Designing a minibinder against a type I restriction-modification specificity protein

The starting design is a 66-residue minibinder that lays two helices against a mostly helical surface of its target, a bacterial type I restriction modification DNA specificity domain-containing protein. Every structure and outcome here is a computed prediction, untested by experiment.

Target sequence: MKEKFLRELADIQTGPFGSQLHKEDYVADGTPIVTVEHLGNKMFSEQNLPRVSNTDKNRLKKYVLKQGDIVFSRVGSVDRCSYVDQKHDGWMFSGRCLRVRPTSEIDSEYLYYYFCLEETKQFVRNIAVGATMPSINTKLLGEVVVTFPELEQQKRISGILSAIDSKIEVNQKINDNLAA

Starting binder: DKELEDEIYKYQFLLTIHGDRHDSHKEIIKKTGGQKAKHTRNDVAEFEVLFKKFEVKLAELLVEIQ

Predicted complex (target, then binder):
Amino acid sequence: MKEKFLRELADIQTGPFGSQLHKEDYVADGTPIVTVEHLGNKMFSEQNLPRVSNTDKNRLKKYVLKQGDIVFSRVGSVDRCSYVDQKHDGWMFSGRCLRVRPTSEIDSEYLYYYFCLEETKQFVRNIAVGATMPSINTKLLGEVVVTFPELEQQKRISGILSAIDSKIEVNQKINDNLAA
Amino acid sequence: DKELEDEIYKYQFLLTIHGDRHDSHKEIIKKTGGQKAKHTRNDVAEFEVLFKKFEVKLAELLVEIQ
């Protein structure tokens, strides 16, 4: 088992601030941009999803999501997060969010499920600043300690959990893996 | 034994995540009164089977490492 700070395993990025992207800039047809209301389940909730123009997306390329990213709420329920799957590759995230992009030793789905552990969620809530409206930033989230096995074992864990999340009939597949 | 410790860690991780899911699904069944809960009841039954299998396997590994 290894332990590292999240900042050693991932690039953490705050979304665009109000001076970079205003609410008036949203368009009816364009690239979806997720905010705090869309987080909490593994996949983004999509109701009332704002969108940005191609011009603004190109100007704000830094804030484009990639498959394997994890998106956190930066304010309020700071432990809420969602995983960016292939379907949501190319979407964007708002200034109310933090993007975690794994870089090396950590499988992105394993890291997502690590953040689903209640002990991890409690740690994230405890490092937040502010009693009435808790907030975190890239430095604070970067101080989360991540415990992880070798990459192959990470993928075994995340593979089982992802299969369970995807299908009701995962029992048969998991039973076969347990026998191995 | 590294392989044994890795297997113990895996089942501990799986049990933690599955336990949370199981509790959430039971809460949905309580709140909805059953009809909207049809798929949730099937999920709870499957989660109980998986949870038990993970528990049995973890118990075996903990005896083996002793």

Helix 1 supplies most of the interface. Binder Tyr9, Phe13, Leu14 and Ile17 cover a hydrophobic patch that includes target Leu117, Ile157 and Leu161, while binder Arg21 pairs with target Asp165. From helix 2, binder Phe47 and Leu50 rest on target Ile164. Each step edits the best design so far, called the parent. Residues are the binder's unless marked as the target's.

1. With Glu46Val and Leu50Phe introduced, predicted affinity falls sharply. In the parent, Glu46 grazes target Asn171 and Leu50 sits against target Ile164; the variant cannot be placed reliably. Crowding or the lost charge could be responsible, and both helix 2 edits are dropped.

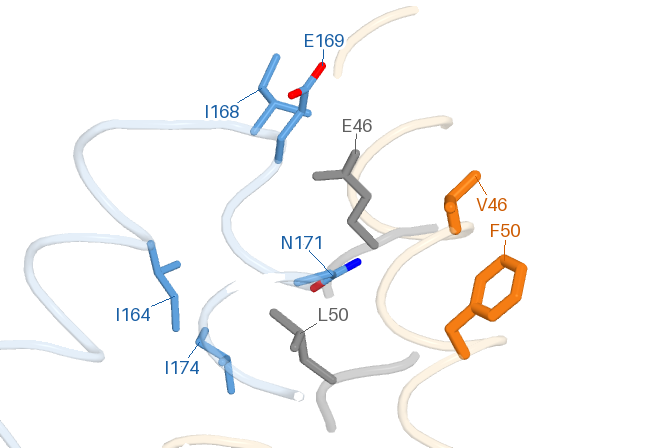
Leu50Phe and Glu46Val overlaid on the parent's pose near target Ile164 and Asn171, with old side chains gray, new ones orange and target residues blue. Throughout, dashed lines are the polar contacts of just the one model drawn; the text counts only contacts that most of the models share.

2. The mutant carrying Phe13Trp and Glu46Val shows greatly diminished binding in the model. Phe13 normally nestles among target Tyr110, Tyr113, Tyr114, Leu117, Ile157 and Leu161, where tryptophan may not fit. With no dependable pose and two edits, the cause stays open. The parent stands.

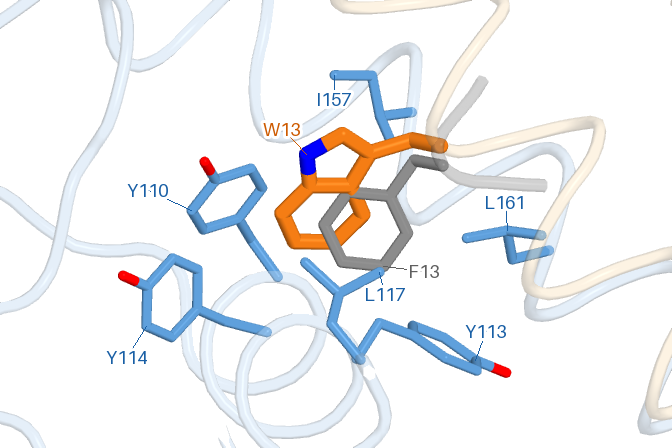
Phe13Trp among target Tyr110, Tyr113, Tyr114 and Leu117.

3. I flag Thr16Leu with Glu46Leu as probably far looser than the parent, by prediction. Thr16, on helix 1, leans on target Leu117 in the parent, but the variant finds no convincing pose and is discarded. All three variants so far make Glu46 hydrophobic, which casts suspicion on that change without isolating it.

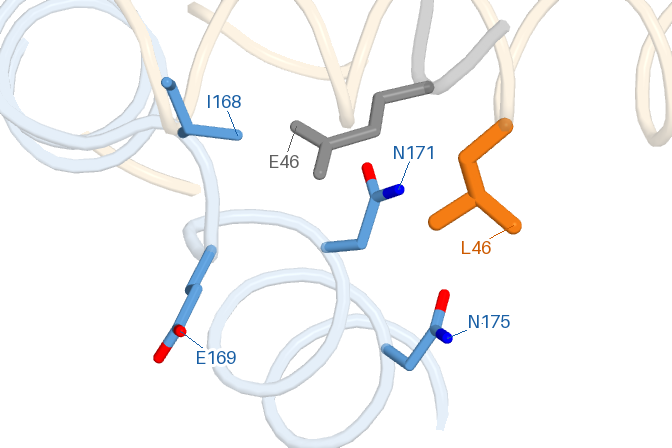
Glu46Leu overlaid on the parent's pose near target Ile168 and Asn171.

4. I'd call Asp20Gln a predicted winner for binding. On helix 1, aspartate only brushes target Cys116 and Glu118, whereas glutamine hydrogen-bonds to both backbones and lies against target Leu117. Its longer reach and ability to donate hydrogen bonds plausibly explain the gain. Gln20 is carried forward.

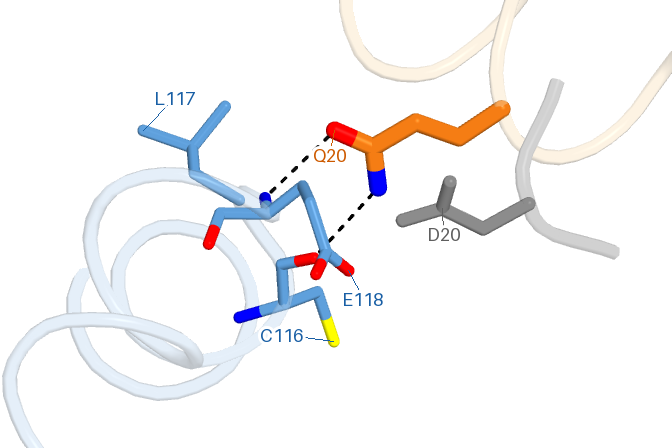
Asp20Gln beside target Cys116, Leu117 and Glu118.

5. Here is the call for Arg21Leu: computed binding is down. Leucine meets target Ile168 but gives up the salt bridge to target Asp165. The hydrophobic contact apparently cannot repay the lost charge pair, so Arg21 stays.

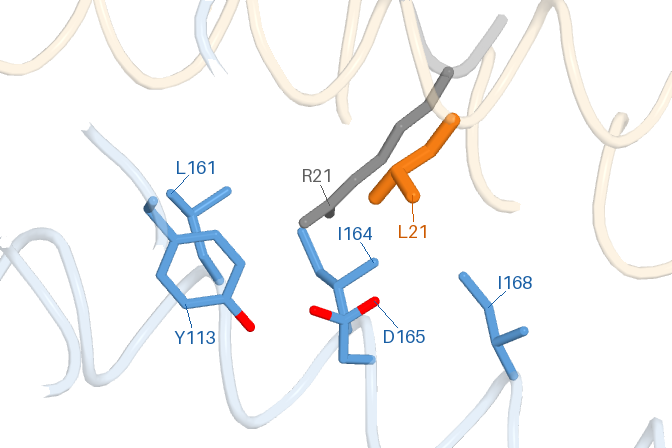
Arg21Leu near target Asp165 and Ile168.

6. With Asp6Glu introduced, modelled affinity rises. Early in helix 1, Asp6 hydrogen-bonds through its backbone to target Gln153. Glutamate instead reaches target Met1, Pro149 and Glu150, bonding to the last one's backbone, while binder Glu7 picks up target Gln153. These gains seem to outweigh repulsion from target Glu150, and Glu6 joins the parent.

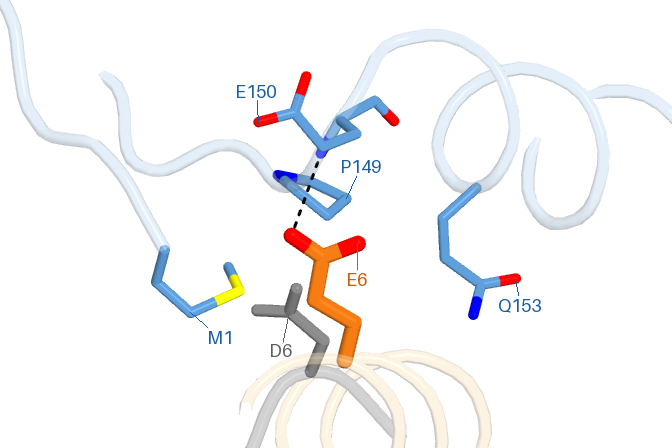
Asp6Glu with target Met1, Pro149, Glu150 and Gln153.

7. In the Lys2Glu and Arg21Gly mutant, expected binding is severely diminished. No trustworthy pose emerges. Glycine removes the bridge to target Asp165 and tends to destabilize helices, while Glu2 could repel target Glu150, which Lys2 skims. Either may contribute, and neither is kept.

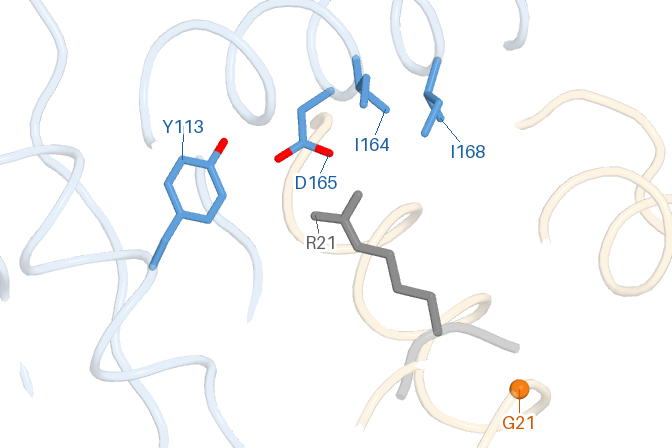
Arg21Gly overlaid on the parent's pose near target Ile164, Asp165 and Ile168.

8. I flag Glu5Ile as probably indistinguishable from the parent in predicted binding. Glutamate rests on target Met1, which isoleucine hardly reaches, and Lys2 gains contact with target Glu150. This edge of helix 1 seems to matter little, and Glu5 remains.

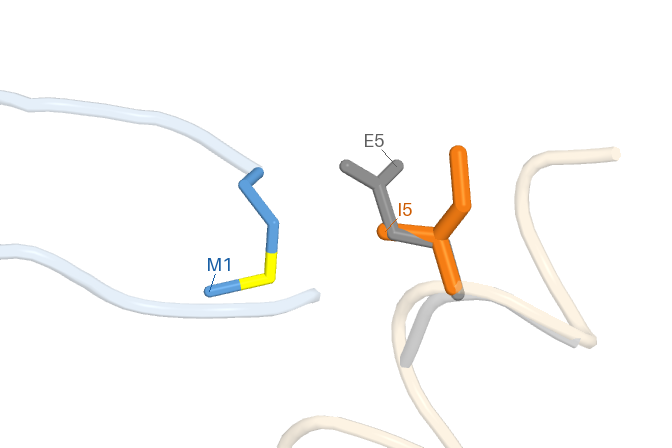
Glu5Ile beside target Met1.

9. I'd call Phe13Trp, now alone, a heavy loser for modelled binding. Phenylalanine's extensive contacts give way to a complex with no reliable pose, suggesting that the pocket cannot take the larger indole ring. This edit could account for step 2 by itself. Phe13 stays.

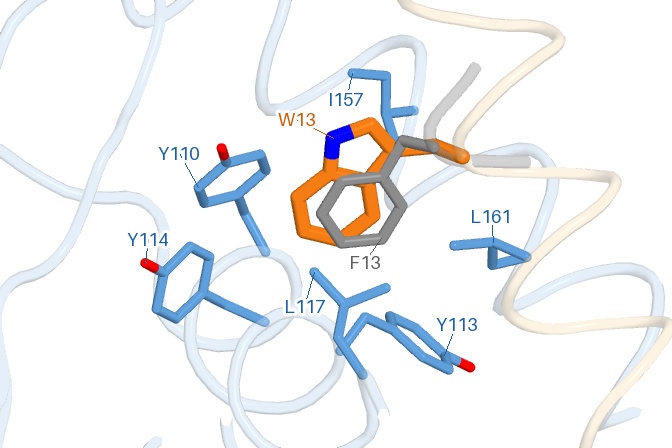
Phe13Trp with target Tyr110, Tyr113, Tyr114, Ile157 and Leu161.

10. The call for Glu6Leu with Phe47Tyr is that predicted binding is down. Leu6 loses glutamate's hold around target Pro149, making only a backbone hydrogen bond to target Gln153. On helix 2, Tyr47 keeps target Ile168 but loses target Ile164 and Lys167. The pose also shifts, making blame hard to assign, and the parent is unchanged.

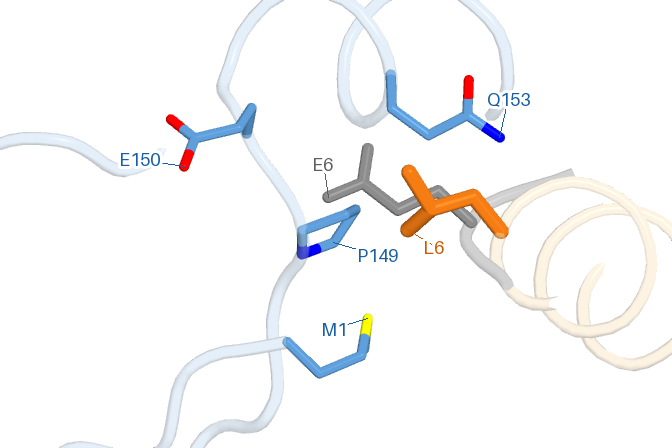
Glu6Leu near target Met1, Pro149, Glu150 and Gln153.

11. With Glu6Val and Ile17Leu introduced, computed affinity falls. Leu17 retains isoleucine's contacts and adds target Tyr113, but Val6 touches only target Gln153, and Glu7 loses its hydrogen bond there. Losing Glu6 is the likelier cause, given step 10, though neither step isolates it. Both edits are dropped.

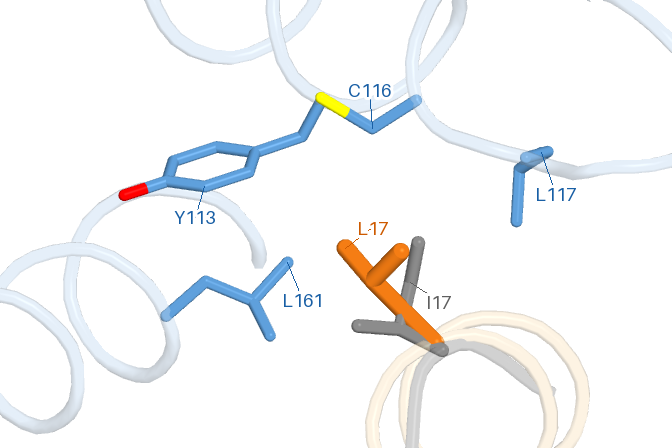
Ile17Leu among target Tyr113, Cys116, Leu117 and Leu161.

12. The Thr16Lys and Asp43Leu mutant has enhanced predicted binding. Lys16 keeps the contact with target Leu117 and adds a salt bridge to target Glu119. On helix 2, Asp43 meets only target Ile168, while leucine also covers target Lys167 and Asn171. Charge pairing and broader packing may both help, although Gln20 loses a hydrogen bond. Both edits are carried forward.

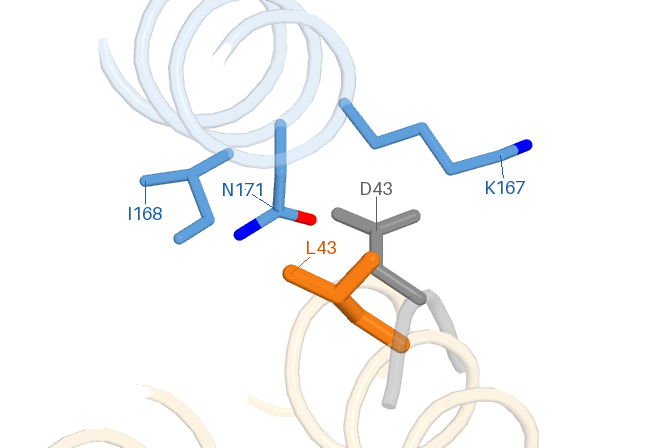
Asp43Leu near target Lys167, Ile168 and Asn171, with the old binder overlaid on the new pose.

13. I flag His22Ile with His25Leu as probably tighter than the parent in the model. Position 22 has no lasting target contact either way, and position 25 touches target Ile168 before and after. The contacts explain little, though leucine may suit that hydrophobic neighbor better. Both helix 1 edits enter the parent.

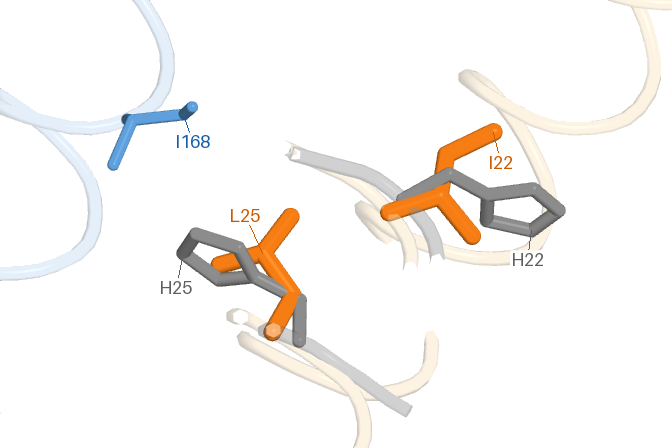
His25Leu and His22Ile with target Ile168.

14. I'd call Leu14Trp with Gln20Leu neutral for predicted binding. Trp14 still covers target Ile157, Ile160 and Leu161 and adds a hydrogen bond to the backbone of target Ile157. Leu20 forfeits the bond to target Cys116. A gain and a loss may be cancelling, and the parent is retained.

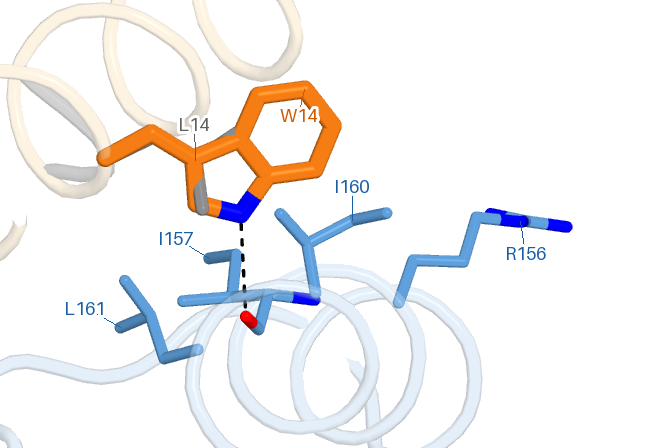
Leu14Trp beside target Arg156, Ile157, Ile160 and Leu161.

15. Here is the call for His18Leu with Asp23Asn: expected binding is flat. Leucine rests on target Ile164 as histidine does, and position 23, further along helix 1, makes no persistent contact in either form. Neither edit is adopted.

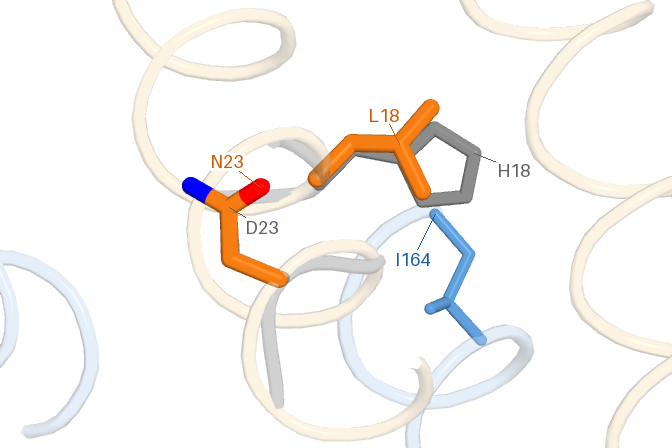
His18Leu and Asp23Asn with target Ile164.

The best design is the one from step 13, predicted to bind far better than the start. It carries Asp6Glu, Thr16Lys, Asp20Gln, His22Ile, His25Leu and Asp43Leu, and its interface is modelled with confidence.

Final binder: DKELEEEIYKYQFLLKIHGQRIDSLKEIIKKTGGQKAKHTRNLVAEFEVLFKKFEVKLAELLVEIQ

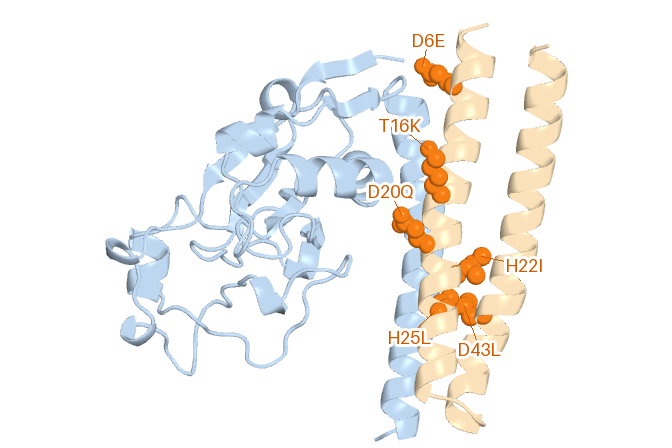
The final complex, with the target pale blue, the binder pale orange and side chains that differ from the start as orange spheres.

For this target, the predictions favor a hydrophobic center built from Tyr9, Phe13, Leu14 and Ile17, with phenylalanine rather than tryptophan at 13 and apparently more room at 14. Leu25, Leu43, Phe47 and Leu50 extend that surface over target Ile164 and Ile168. Around it, they favor long polar side chains: Glu6 and Gln20 to reach the target's backbone, Arg21 to pair with target Asp165, and possibly Lys16 for target Glu119.

They argue against trading Arg21 for a hydrophobic residue. The same caution applies to Glu6 and to Glu46, which pairs with target Lys167 in the final model, although that evidence comes only from paired edits.